The target is the CRISPR-associated endoribonuclease Cas2 from Cutibacterium: MSRQPDEMAYLIAYDIVDDRRRDMVAKVLGGYGNRVQYSVFIVVCTKAALLRLRRKLTGVIDCEEDSILVALLGPDGGADLSVDWIGRSRRVFDDAPVIV

The starting nanobody, numbered sequentially along its chain, is: DVQLVESGGGLVQAGGSLRLSCAASGFTSSHVVEYWGRQAPGKGREWVSGIIEAINFTAYASSVKGRFTISRDNAKNTLYLQMNNLKPEDTALYYCAKLEIASTSSGSLGVYQYWGQGTQVTVSS

Here is the predicted structure of the unmutated complex.
Amino acid sequence: MSRQPDEMAYLIAYDIVDDRRRDMVAKVLGGYGNRVQYSVFIVVCTKAALLRLRRKLTGVIDCEEDSILVALLGPDGGADLSVDWIGRSRRVFDDAPVIV
Amino acid sequence: DVQLVESGGGLVQAGGSLRLSCAASGFTSSHVVEYWGRQAPGKGREWVSGIIEAINFTAYASSVKGRFTISRDNAKNTLYLQMNNLKPEDTALYYCAKLEIASTSSGSLGVYQYWGQGTQVTVSS
Repeated sequence: MSRQPDEMAYLIAYDIVDDRRRDMVAKVLGGYGNRVQYSVFIVVCTKAALLRLRRKLTGVIDCEEDSILVALLGPDGGADLSVDWIGRSRRVFDDAPVIV
Repeated sequence: DVQLVESGGGLVQAGGSLRLSCAASGFTSSHVVEYWGRQAPGKGREWVSGIIEAINFTAYASSVKGRFTISRDNAKNTLYLQMNNLKPEDTALYYCAKLEIASTSSGSLGVYQYWGQGTQVTVSS
């Protein structure tokens, strides 16, 4: 599929405690992008659309219990992922480079 | 154990072509974002191209668009970067990387990023 010049790719993964809220998050994300695993979506959208998505997700989750990872994929992220969290922050595990 | 091994680098004349390979082993069949980055001498790391095979998505840095092509052979679990019309400014250490989303031992969401050691590409003028 072609993409618009101002669109970026985002990986969005979530850990939602409540079943009802989890279904709601999946429905919201389904309107923006493609599910690639049970709790993982890829969203290709503009920065403005991402801000709207963030507001919508923030309104659905419990910020004390739930976590949504938003990772920018592509040129503006540099070598390392540019990671942001909605709700409760979690650790991102980096593996050391494998040296032969 | 997760392992990424790059190959296919070398010395090439400007205008030439190379195909880089990244062989992967030890990954689960969780969600994987795969990409190529590069690091030129004295410069920071630069994202070059990425692929998300599950949704048939590819993207390229503007500096390489139209010259480089990312692809994947699922049977060999190997990521490729076809580099055409190479320029001296493409000289760099090229590395592949993968992002994996998996459950931690505690059942929480884990986000893992893996890199290879890289393969040197040198483009002479």

All structures and outcomes described here are computed predictions, and none has been measured.

The first variant, S30D/L109I, is expected to be a weaker binder than the starting design, which serves as the baseline. Originally, binder Ser30 grazes target Gln37 and binder Leu109 rests on target Ala13. The variant cannot be placed reliably on Cas2, so contacts cannot explain the loss.

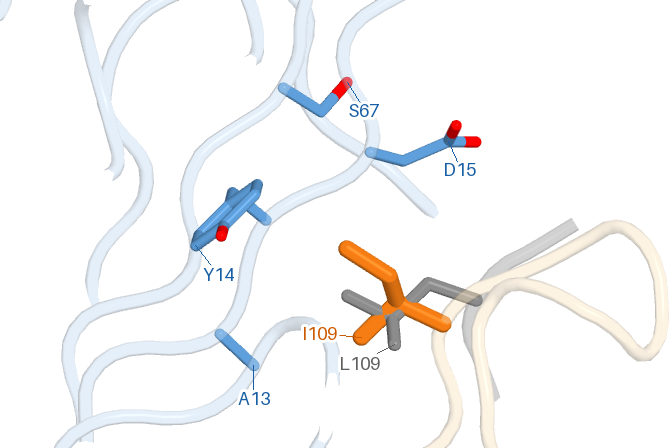
L109I is shown near target Ala13, Tyr14 and Asp15, with the old side chain gray, the new one orange and target residues blue. These views use one predicted model apiece and draw its polar contacts as dashes; the description keeps to bonds found in a majority of the models.

I52P/F57S is predicted to be severely damaging. In the baseline's CDR2, Ile52 lies against target Ile42 and Leu73, and Phe57 against target Arg3, Ala9 and Val44. No dependable pose emerges for the variant. Proline may distort the backbone and serine may give up nonpolar packing, but their effects cannot be separated.

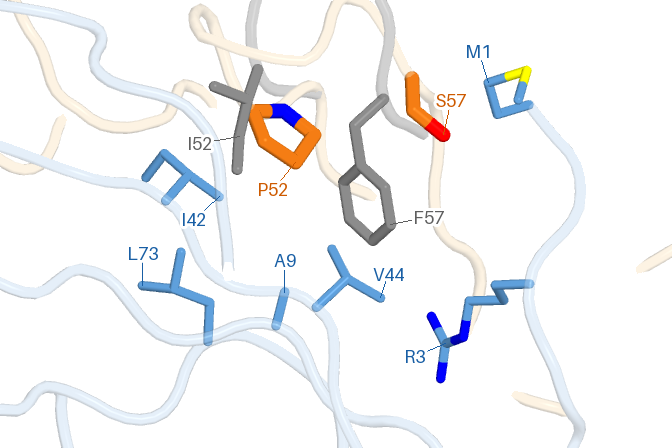
I52P/F57S is laid onto the baseline pose, near target Arg3, Ala9, Ile42, Val44 and Leu73.

S108Y is predicted to be harmless but brings no gain, and is not kept. Binder Ser108 brushes target Asp15 and Arg90, while the larger tyrosine only skims Asp15.

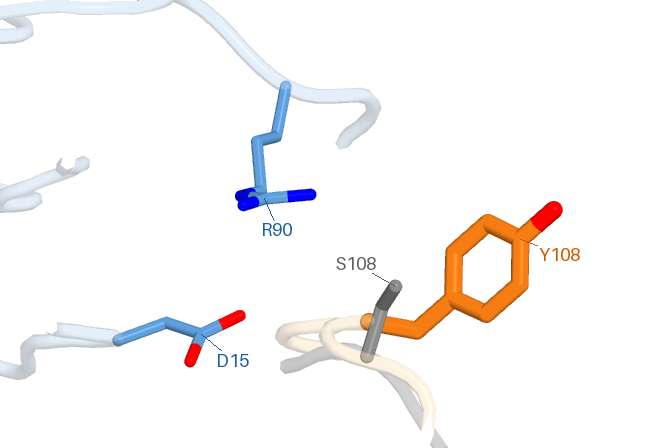
S108Y appears beside target Asp15 and Arg90.

With H31I/V33Y, predicted affinity is much higher, and this variant becomes the baseline. In CDR1, Ile31 lightly touches target Gln37, whereas His31 has no steady partner. Tyr33 preserves valine's packing on target Leu73 and adds a hydrogen bond to the backbone of Gly74. The pose shifts, bonding the binder's Ser30 backbone to target Gln37 and bringing binder Tyr35 and Trp47 against target Ala79 and Gly78, respectively. Tyrosine's reach and hydroxyl plausibly help, though neither change is tested alone.

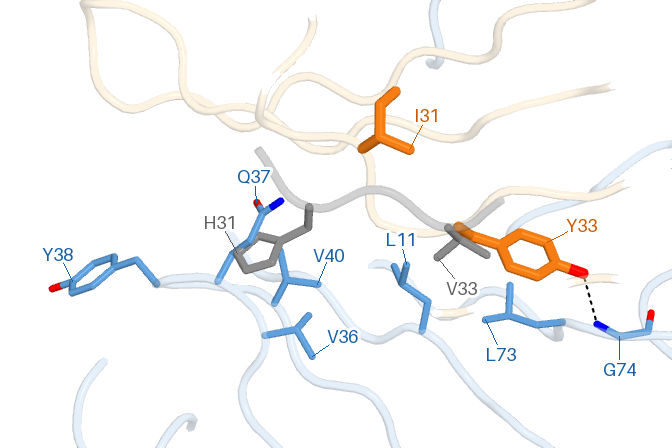
H31I/V33Y is drawn with target residues including Gln37, Leu73 and Gly74.

The I101W variant is expected to be a much weaker binder. Ile101 in CDR3 nestles among target Leu11, Ala13 and Val40. Tryptophan trades Leu11 for target Leu69 and gains a backbone hydrogen bond to target Gln37, but binder Asn56 and Leu109 lose their bonds to target Met1 and Asp15. The bulky ring seems to fit only at a cost elsewhere.

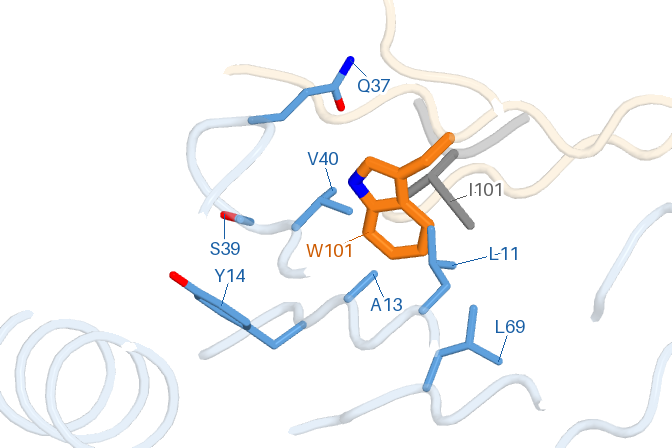
I101W sits among target Leu11, Ala13, Gln37, Val40 and Leu69.

S30Q/V32W is predicted to be very harmful. Binder Gln30 packs against target Gln37 in place of the earlier backbone hydrogen bond, and Trp32 exchanges valine's contact with target Leu11 for Val36. The nanobody shifts, and its Ile101 leaves target Ala13, suggesting that the added bulk in CDR1 unsettles CDR3.

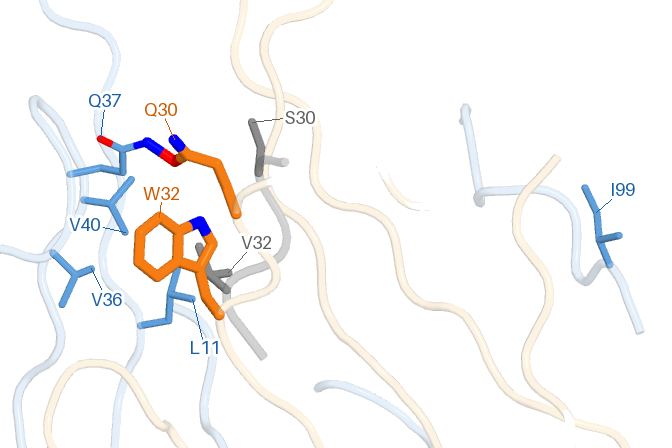
S30Q/V32W is shown with target Leu11, Val36, Gln37 and Val40.

For S103W, predicted affinity is essentially unchanged, and the baseline stands. Binder Ser103 has no lasting contact, whereas tryptophan leans on target Asp15. A nonpolar ring probably gains little against a charged residue.

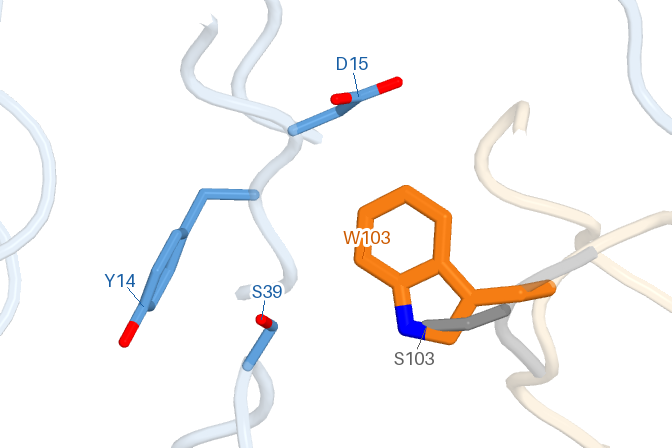
S103W appears near target Tyr14, Asp15 and Ser39.

A54Y/Y112E is predicted to be highly damaging. Binder position 54 meets target Val36 with either side chain. Binder Tyr112 packs against target Phe93, Pro97 and Val98, but glutamate only grazes Phe93 and Asp95. The pose moves, and CDR1 loses contacts with target Leu11 and Gln37. A charge likely suits the nonpolar patch poorly, although the larger residue at 54 may contribute.

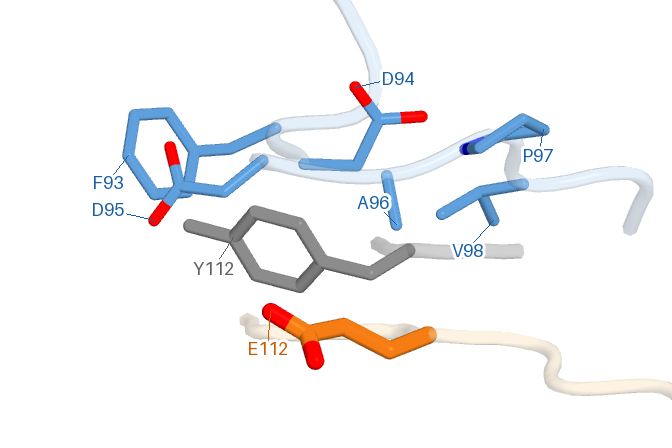
Y112E is drawn beside the target stretch from Phe93 to Val98.

Y33H/I55Q gives a far lower predicted affinity. Binder His33 still reaches target Leu73 but lacks the bond to Gly74. Binder Ile55 lies against target Asn34 and Ile42, whereas glutamine finds no stable partner in the shifted pose. Lost nonpolar packing is a plausible cause, but either change could be responsible.

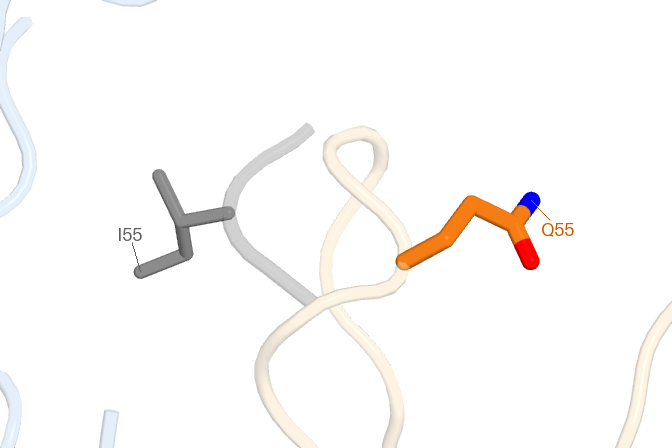
I55Q is shown with the old binder laid onto the new pose and no target residue near enough to draw.

I101L is predicted to be harmful. Leucine retains target Leu11 and Val40 but misses Ala13, and binder Leu109 no longer packs against target Asp15 and Trp85. Together with the tryptophan result, this suggests that the site depends on isoleucine's shape as well as its hydrophobicity.

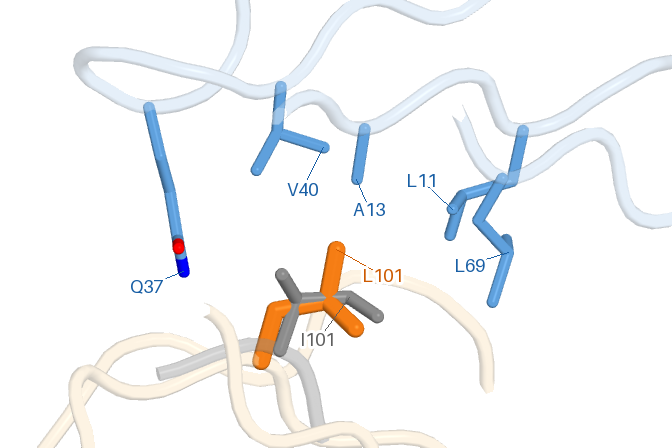
I101L sits near target Leu11, Ala13 and Val40.

With L109Y, the nanobody is expected to be a weaker binder. Its Leu109 contacts target Ala13, Asp15 and Trp85 and hydrogen-bonds to Asp15 through its own backbone. Tyrosine rests on target Ser39 instead, perhaps because the ring cannot fit the same space.

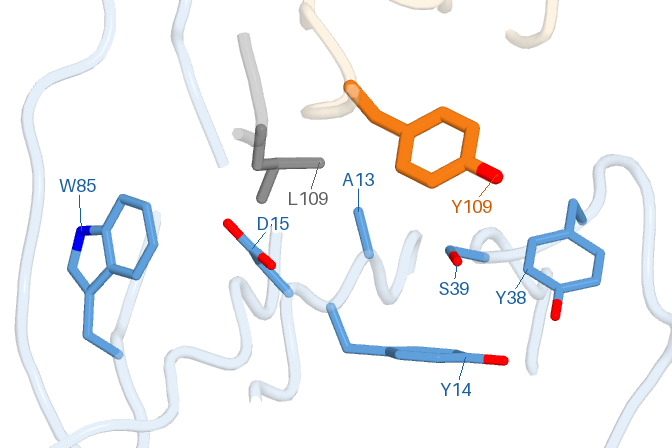
L109Y is shown with target Ala13, Asp15, Ser39 and Trp85.

G26I/L109N is predicted to be tolerated, with no clear gain, and is not carried forward. Binder position 26 has no steady contact before or after. Asn109 gives up target Ala13 and Trp85 but hydrogen-bonds with target Tyr14, Asp15, Ser39 and Arg90. These polar interactions may compensate for the lost packing.

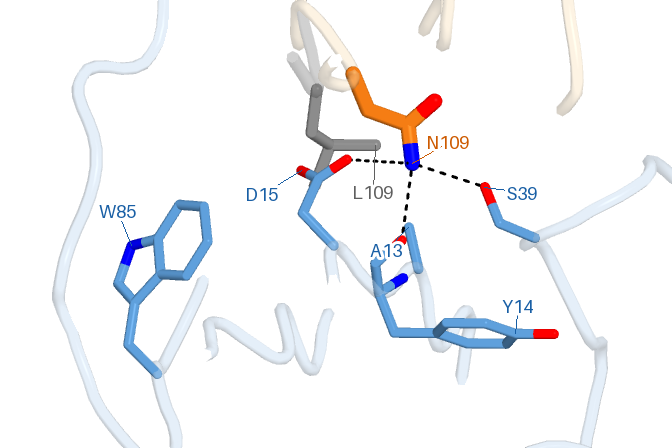
L109N appears among target Ala13, Tyr14, Asp15, Ser39 and Trp85.

I55V is predicted to be advantageous and joins the baseline. Shorter by a carbon, valine keeps target Ile42 and releases Asn34. A compact nonpolar side chain may sit more easily here, though the contacts alone do not explain the gain.

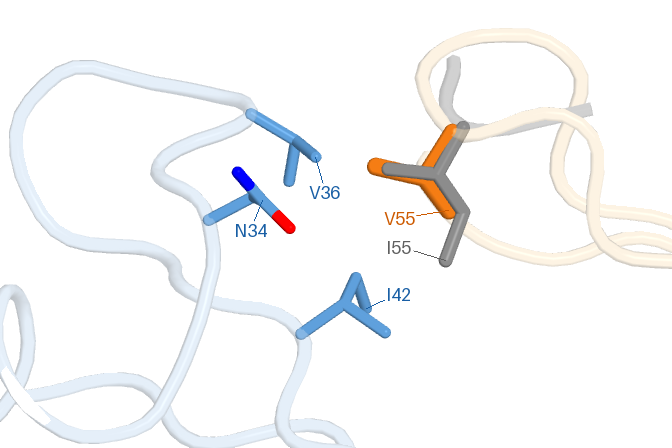
I55V is drawn with target Asn34, Val36 and Ile42.

Predicted affinity is lower for S105R/L109I. Neither serine nor arginine at binder position 105 steadily engages Cas2. Ile109 picks up target Tyr14 but loses Trp85 and the backbone hydrogen bond to Asp15.

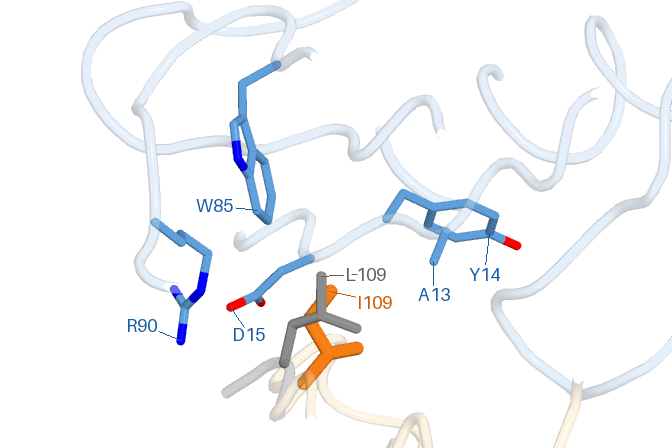
L109I is shown near target Ala13, Tyr14, Asp15, Trp85 and Arg90.

L109I alone is predicted to be harmful, so the loss does not require Arg105. The contact with target Trp85 and the bond to Asp15 again disappear. Leucine and asparagine both branch farther from the backbone and keep that bond, while isoleucine and bulky tyrosine lose it, which suggests that shape matters more here than polarity.

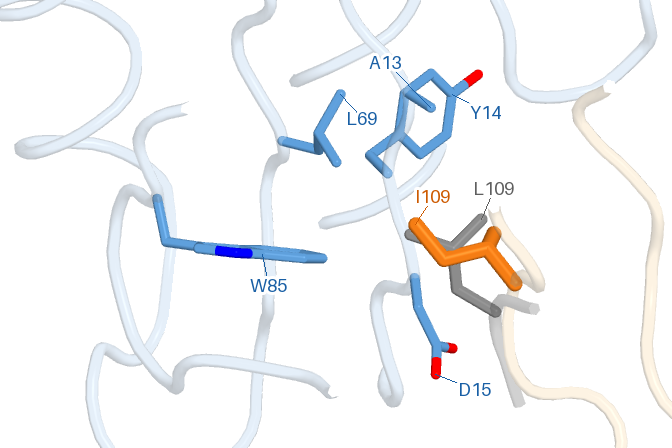
L109I appears beside target Ala13, Tyr14, Asp15, Leu69 and Trp85.

The S30T/Y33M variant is expected to be a weaker binder. Its Thr30 packs and hydrogen-bonds with target Gln37, which Ser30 engages through its backbone. Met33 keeps target Leu73 but loses the bond to Gly74. The pose shifts and binder Tyr35 parts from target Ala79, which may outweigh new CDR2 contacts with target Asn34 and Val44. Neither change can be singled out.

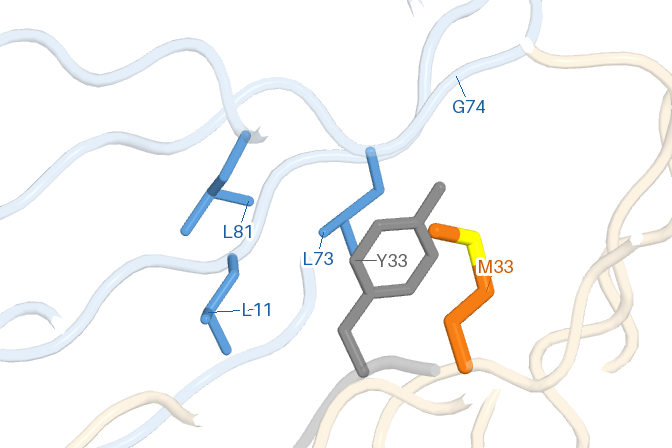
Y33M is drawn with target Leu11, Leu73, Gly74 and Leu81.

Y35W/I52V is predicted to be helpful and is adopted. Binder Trp35 preserves tyrosine's hydrogen bond to the target Ala79 backbone while moving its packing from Ala79 to Leu81. Val52 keeps target Ile42 and exchanges Leu73 for Val36. Binder Val32 gains target Val36 and Val40, and the backbone of binder Ile101 replaces that of Ser30 in bonding to target Gln37. Better nonpolar packing may explain the pair's benefit. Binder Tyr33 loses its bond to target Gly74, so that bond appears dispensable here.

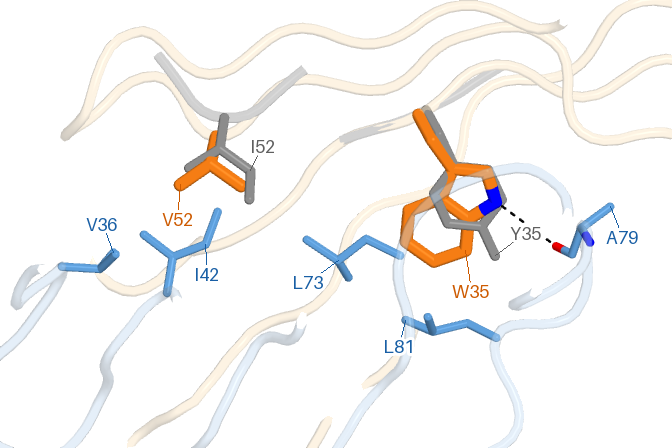
Y35W/I52V is shown with target Val36, Ile42, Leu73, Ala79 and Leu81.

The best design overall carries H31I/V33Y/Y35W/I52V/I55V, has a confidently modelled interface and is expected to be a much stronger binder than the start: DVQLVESGGGLVQAGGSLRLSCAASGFTSSIVYEWWGRQAPGKGREWVSGIVEAVNFTAYASSVKGRFTISRDNAKNTLYLQMNNLKPEDTALYYCAKLEIASTSSGSLGVYQYWGQGTQVTVSS

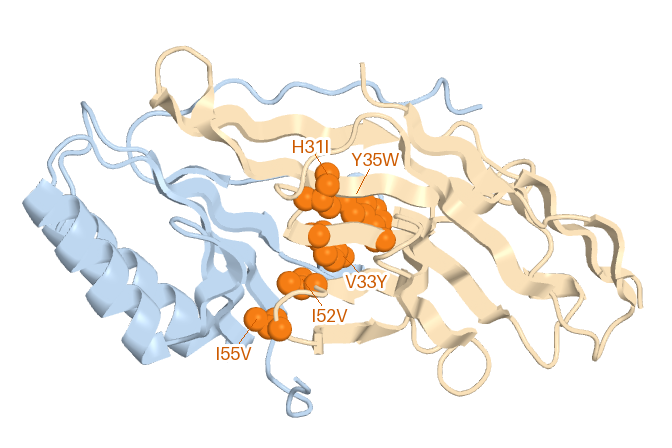
The final complex has the target in pale blue and the binder in pale orange, with changed side chains as orange spheres.

Against Cas2, the predictions favor closely fitted nonpolar side chains over target Leu11, Ala13, Val36, Val40 and Ile42: valines at binder positions 32, 52 and 55, isoleucine at 101 and phenylalanine at 57. The target stretch from Leu73 to Leu81 suits the binder's aromatic Tyr33, Trp35 and Trp47, although the gains at 33, 35 and 52 come from paired changes. Near target Asp15, binder position 109 takes leucine, or apparently asparagine, preserving its backbone hydrogen bond. Binder Val111 and Gln113, never varied, pair backbone to backbone with target Phe93 and Asp95, supported by the rings of binder Tyr112 and Trp115.

The predictions disfavor tryptophan or leucine at binder position 101, and isoleucine or tyrosine at 109. With less certainty, because the changes come in pairs, they also argue against bulk at 32, histidine or methionine at 33, proline at 52, polar residues at 55 or 57, and a negative charge at 112.